# Mutating a minibinder against a mullet CD209-like protein

The target is CD209 antigen-like protein A isoform X1 from Mugil cephalus, or possibly one domain of it: MKWSWYIFLPSHTVIENTEAKLNDTTRDRDELKEKLNVCEARLNVTIRDKDALKERLNVCGDYSRQGWVHFGGSLYYISSEQKSWQDSRSDCQQRGADLVVINSREEQEFTRQFQKVTWIGLTDRETEGKWMWVDGTPLTMSFWGNGEPNSHDGNDEDCGEMKFLDNENSWNDKPCDIETVWICEKLLSVA

The starting binder has 65 residues: QERPVTPEELEVLIEVLREVMEDNGVSPEVQDRAVERVRKAAKGENGLEELIWIAGEALVEALRQ

A model of the two together, with the target as the first chain:
């Protein structure tokens, strides 16, 4: 119950603003490339890219110190606590993230390698039987275990979990109120 | 999906990593080890985003020494 995430809020906001400036600078450089001589383009890249890289380096260090890991352009956090699906999602959102959305086989393998039964960002709470990711996209690529989803115990509202850890097809549906470990995902902006 | 890192991008990243370590009083020996970790990762076809992450990890480890 300490102040770790609270301590990082101001630093997180400042770093995101700095990243936006880098993106704008890079875009402006590309647009003016044909008009500017090499000296001006080189000067902008040297000064602004280094400042942005320095701040980015510090951001990456801070997330690494907090226990996040990087894969495929996203940061991932696996909890040490157990919470319901909704409370897990809320925790991710307080960290500036959301429950993990699995978009590829490579991401499925990476997240399965945590080797813990975990909530993922998948649910059919809005419309029974219609599974949706937390980012609003419909489920198109899936890794359900054999016989899943099976609407365990007849509940109307189920949530997705990574459960069958020795199999690529590892997802299970579970009542959303059950408490378990969860995985957050935060996309990193790059430009 | 990430494109390969150019040599120029790698050297700028390493320069910045060294600057941060130097500003924090990291010894040259520790700096060299952190830089070598990033250079080794660059040979593994990592993109710029992954190398920046690896550099951040190396920085945290260097600051603990």
């Amino acid at each position: 119950m300490k102040w770790s995430w609270y301590i990082f809020l101001p630093s997180h906001t400042v770093i995101e603003n700095t990243e936006a400036k880098l993106n704008d600078t890079t875009r402006d450089r590309d647009e003016l490339k044909e008009k500017l001589n090499v000296c001006e383009a080189r000067l902008n890249v040297t000064i602004r890219d280094k400042d942005a890289l320095k701040e980015r380096l510090n951001v990456c260090g801070d997330y690494s110190r907090q226990g996040w890991v990087h894969f495929g352009g996203s940061l991932y956090y696996i909890s040490s606590e157990q919470k319901s699906w909704q409370d897990s999602r809320s925790d991710c959102q307080q960290r500036g993230a959301d429950l993990v959305v699995i978009n590829s086989r490579e991401e499925q393998e990476f997240t399965r390698q945590f080797q813990k039964v975990t909530w993922i960002g998948l649910t059919d709470r809005e419309t029974e039987g219609k599974w949706m990711w937390v980012d609003g996209t419909p489920l198109t690529m899936s890794f359900w275990g054999n016989g899943e989803p099976n609407s365990h115990d007849g509940n109307d509202e189920d949530c997705g979990e990574m459960k069958f850890l020795d199999n690529e097809n590892s997802w299970n549906d579970k009542p959303c109120d059950i408490e378990t470990v969860w995985i957050c995902e935060k996309l990193l902006s790059v430009a | 999906q990430e494109r390969p890192v150019t040599p120029e991008e790698l050297e700028v990243l390493i320069e910045v990593l060294r600057e941060v370590m130097e500003d924090n009083g990291v010894s040259p020996e520790v700096q060299d080890r952190a830089v070598e970790r990033v250079r080794k990762a660059a040979k593994g076809e990592n993109g710029l985003e992954e190398l920046i992450w690896i550099a951040g990890e190396a920085l945290v480890e260097a600051l603990r020494q």

All structures here are computer models of the two proteins together, and every outcome is a prediction rather than a measurement.

## The site

Binder helices 1 and 3 meet a target helix bearing Leu53 and Leu57, flanked by the positive charges of Lys50, Lys54 and Arg56. Nearby, target Cys60, Tyr63, Ser64, Trp68, His70 and Leu75 form a pocket around binder Trp53. Each mutant is built on, and compared with, the best binder so far, called the baseline.

## Helix 3 beside the pocket

E57W replaces a binder glutamate that only grazes target Ser64. The result is a large predicted loss. The model finds no reliable placement for the binder, perhaps because a bulky indole crowds the pocket's rim.

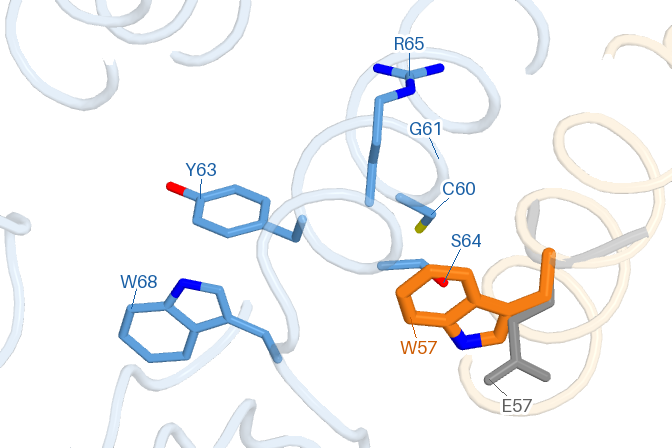
E57W overlaid on the earlier design's pose near target Ser64 and Trp68, with the old side chain gray, the new one orange and target residues blue. Only one of the repeated predictions is pictured each time, with dashes for its possible hydrogen bonds; the text follows the consensus of the predictions, so the two can differ.

E50H changes a binder residue that lies against target His70 and hydrogen-bonds to it. Predicted binding is improved, and this mutant becomes the baseline. Binder His50 keeps both interactions, so the contacts alone do not explain the gain, though a ring may pair better with the target's imidazole.

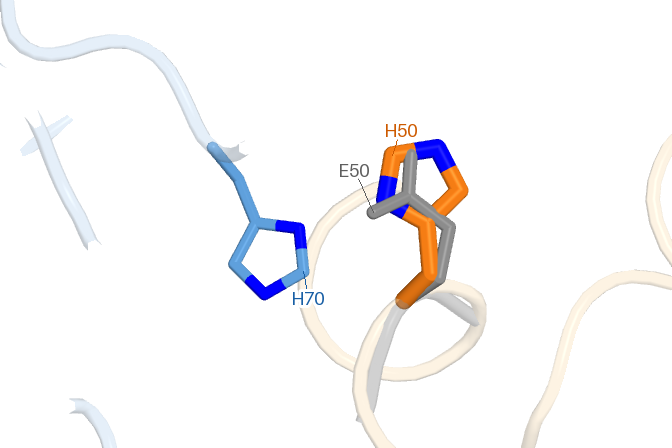
E50H beside target His70.

## Helix 1 and the start of helix 3

V12T, E15L, L17V and V20A come together. Binder Val12 skims target Lys50 and Leu53, Glu15 forms a salt bridge with Lys50, Leu17 rests on Leu57, and Val20 rests on Lys54. Predicted affinity decreases sharply. Binder Thr12 and Leu15 pack against the target and Glu19 takes over the bridge, but Val17 and Ala20 hardly reach Leu57. Binder His50 also loses its hydrogen bond and Trp53 some packing, suggesting that a leaner helix 1 unsettles the whole fit.

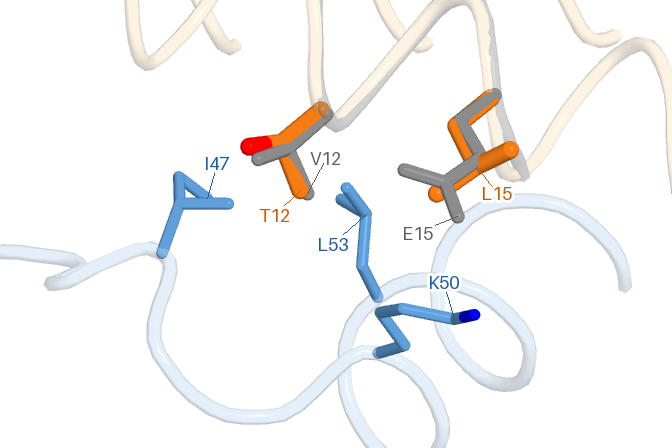
V12T and E15L near target Ile47, Lys50 and Leu53, with the old binder overlaid on the new pose.

The next mutant combines L13G, L17S, E49P and G56V. Binder Leu13 brushes the two target leucines, Leu17 covers Leu57, Glu49 pairs with Arg56, and Gly56 sits near Leu57, Cys60 and Gly61. Predicted binding is far weaker, with no dependable pose. Lost nonpolar surface, a lost charge pair and helix strain from glycine or proline could all contribute.

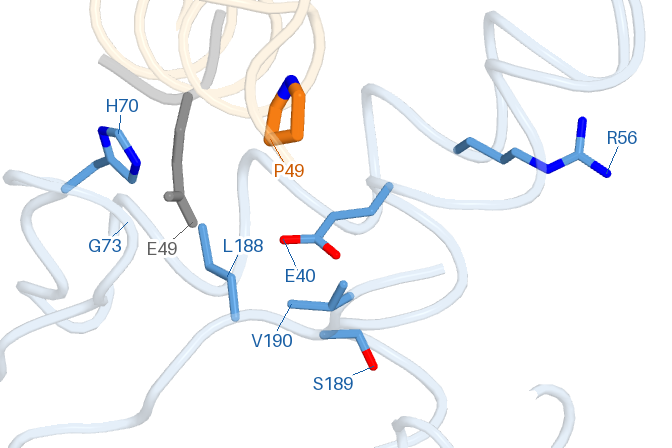
E49P near target Arg56, Leu188 and Ser189.

Of V30A, K40R, N46L and E49D, only the last alters a steady contact, the salt bridge from binder Glu49 to target Arg56. This set brings a predicted gain and is carried forward. Binder Asp49 keeps the bridge and adds packing on target Leu188 and Ser189. Binder Trp53 trades target Val69 for Leu188, Val12 and Val20 gain leucine contacts, and the His50 hydrogen bond drops out. The shorter acid may allow closer seating, but no single mutation can be credited.

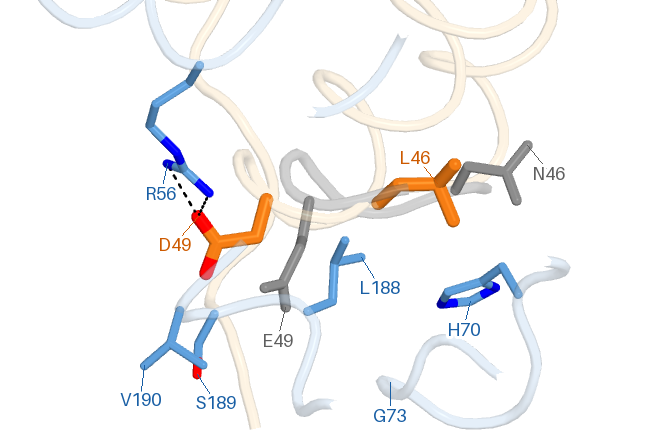
E49D and N46L, with target Arg56, Leu188 and Ser189.

L13W, V16A, D49Q and H50S follow. Binder Leu13 skims target Leu53, Val16 nestles among Lys50, Leu53 and Lys54, Asp49 bridges to Arg56, and His50 leans on His70. Predicted binding is greatly reduced, and the binder cannot be placed with confidence. Less packing and a missing negative charge are plausible causes, as is crowding by the new tryptophan.

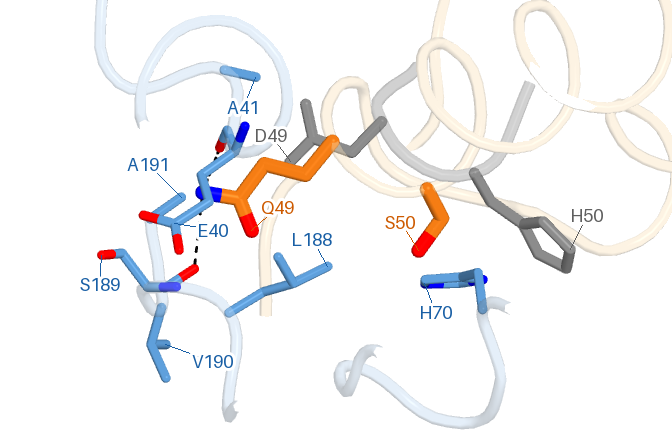
D49Q and H50S near target His70, Leu188 and Ser189.

Another mutant carries E15Q, V16L, D23I and L48F. In the baseline, binder Glu15 and Asp23 pair with target Lys50 and Lys54, Val16 packs between those lysines, and Leu48 grazes Leu53. A large predicted loss follows, without a trustworthy pose. Removing two acids opposite two lysines may be costly, although the larger side chains could also interfere.

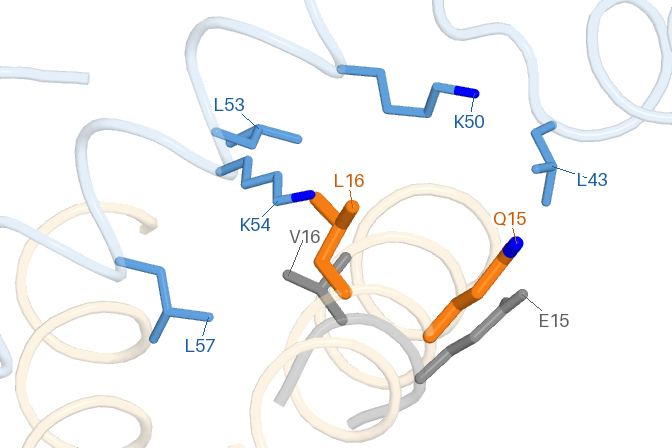
V16L and E15Q facing target Lys50, Leu53 and Lys54.

## Binder position 48

L48P changes only that leucine at the edge of target Leu53. Predicted affinity decreases. Binder Pro48 and Glu9 now contact target Ile47, while Val12 leaves Leu53 and Val20 leaves Leu57. Proline may distort the start of helix 3 and shift the binder.

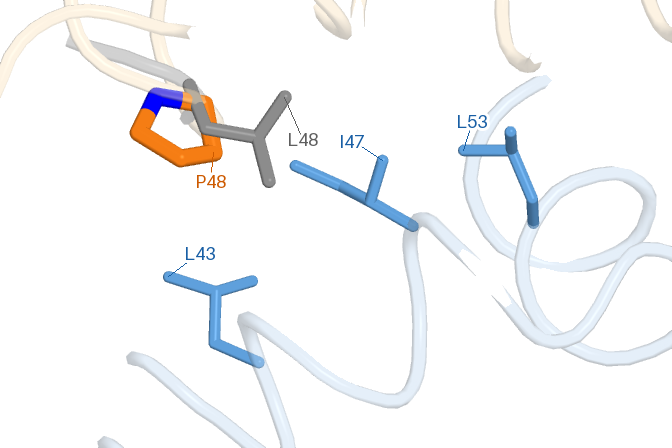
L48P with target Leu43, Ile47 and Leu53.

L48D puts an acid in place of the same lightly engaged leucine. Here predicted binding is much weaker. Binder Asp48 lies against target Arg42 and Leu43, hydrogen-bonding to the latter's backbone, and binder Arg3 comes near the like charge of Arg42. Binder Val12 loses target Lys50 and Leu53, and Val20 loses Leu57. Charge here seems to favor a displaced fit that the new contacts do not repay.

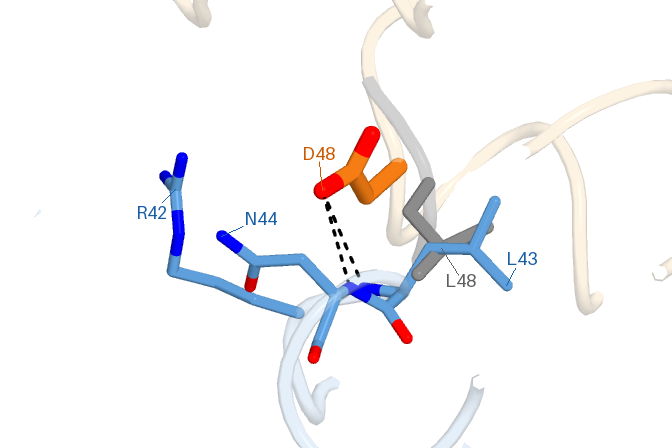
L48D near target Arg42, Leu43 and Asn44, with the old binder overlaid on the new pose.

## The pocket and the target's helical face

W53T replaces the binder tryptophan that fills the pocket and reaches target Leu188. Predicted affinity falls steeply, and no convincing pose remains. Threonine is probably far too small to span this partly aromatic surface.

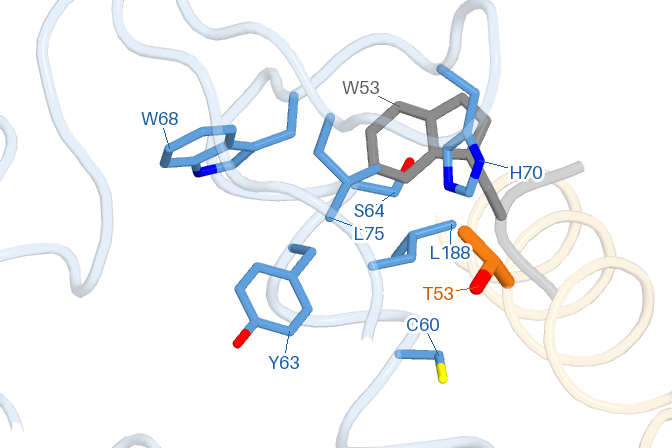
W53T among target Cys60, Tyr63, Trp68, His70 and Leu75.

V20D alters a binder valine resting on target Lys54 and Leu57. The predicted loss is large. Binder Asp20 still touches Lys54 and hydrogen-bonds to target Asn58, but leaves Leu57, while binder Val12 slips from Lys50 and Leu53 toward Ile47. An acid near a lysine can look attractive, yet this position apparently needs nonpolar packing more.

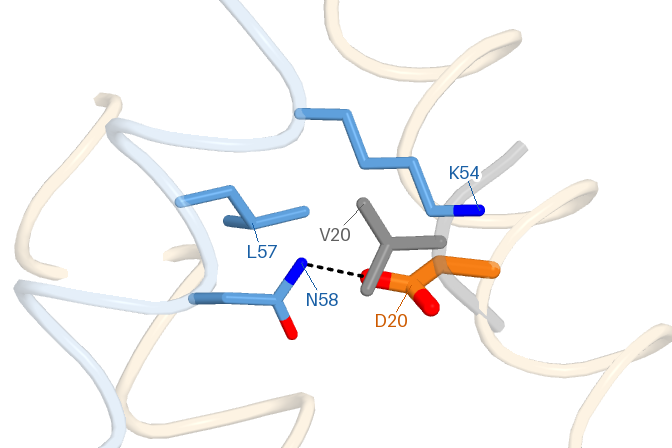
V20D beside target Lys54, Leu57 and Asn58.

L13G, V20A, A55E and L59W are made together. Binder Leu13 skims target Leu53, while Val20 and Leu59 pack on target Leu57 and Ala55 grazes it. Predicted binding is severely reduced, leaving the pose uncertain. Mixing cavities, charge and bulk around these leucines probably spoils their nonpolar cover.

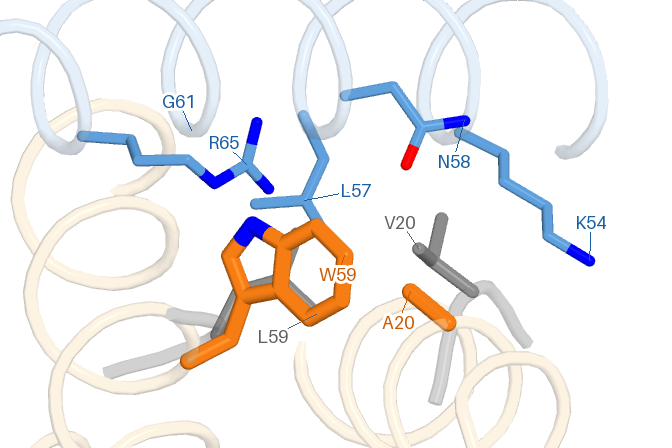
V20A and L59W around target Lys54, Leu57 and Gly61.

E19R reverses the charge of a binder residue that, in this baseline, only brushes target Lys50. Predicted affinity drops substantially. Binder Arg19 makes no lasting contact. Repulsion from the target's lysines is a likely reason, since charges act without touching.

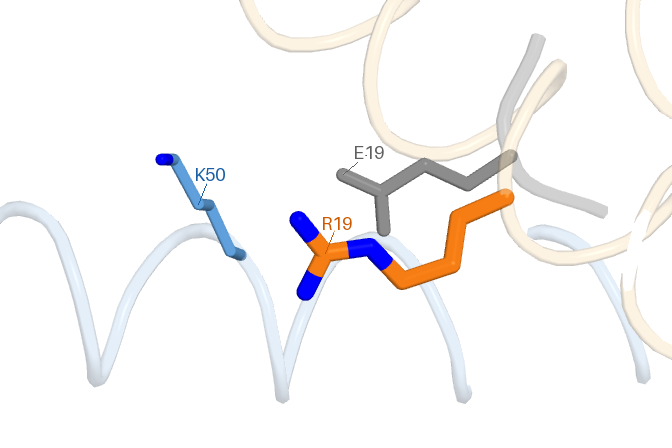
E19R near target Lys50.

L13I, E15D, V16I and D49K affect binder residues that respectively graze target Leu53, bridge to Lys50, pack beside Leu53, and bridge to Arg56. Predicted binding is far weaker, with no credible placement. A lysine facing target Arg56 is the obvious suspect, but the three conservative swaps cannot be cleared.

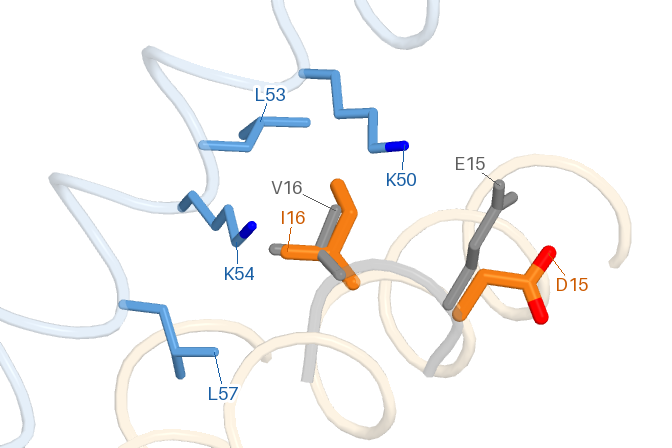
V16I and E15D beside target Lys50, Leu53 and Lys54.

L48Y returns to the binder leucine that skims target Leu53. Predicted affinity increases, and the mutation is kept. Binder Tyr48 also only skims Leu53, and Val12 loses its packing on target Lys50 and Leu53, so the contacts do not account for the gain. A large, uncharged side chain may support this end of helix 3 better than proline or aspartate.

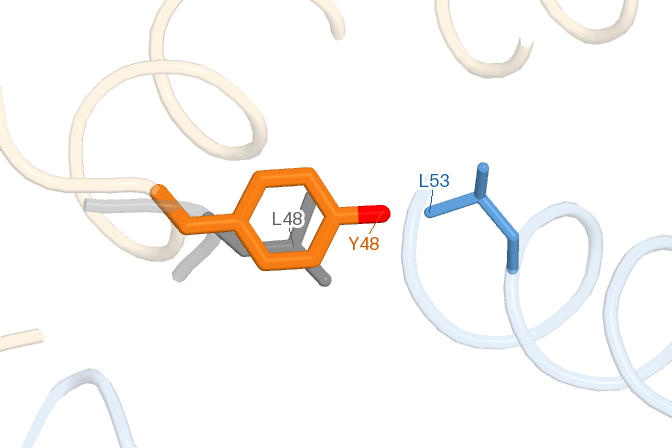
L48Y beside target Leu53.

## What the target wants

The best design carries V30A, K40R, N46L, L48Y, E49D and E50H. Its interface is confidently modeled, and its predicted binding is much stronger than at the start: QERPVTPEELEVLIEVLREVMEDNGVSPEAQDRAVERVRRAAKGELGYDHLIWIAGEALVEALRQ

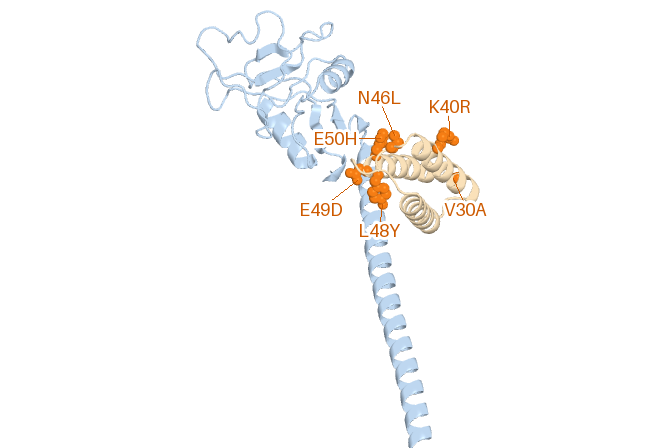
The final complex, with the target pale blue, the binder pale orange and side chains that differ from the start as orange spheres.

The predictions favor tryptophan at binder position 53 to fill the pocket, with histidine at 50 against target His70, their hydrogen bond present again in the final model. They favor aliphatic residues at binder positions 13, 16, 17, 20, 52 and 59, covering target Leu53, Leu57 and the neighboring lysine and arginine stems. Of these positions, only 20 is tested alone.

Acids suit the positive border, with binder Glu15 and Glu19 facing target Lys50, and Asp49 facing Arg56. Tyrosine is preferred at binder position 48. The models argue against arginine at binder position 19, aspartate at 20 or 48, proline at 48, a small residue at 53, and tryptophan at 57.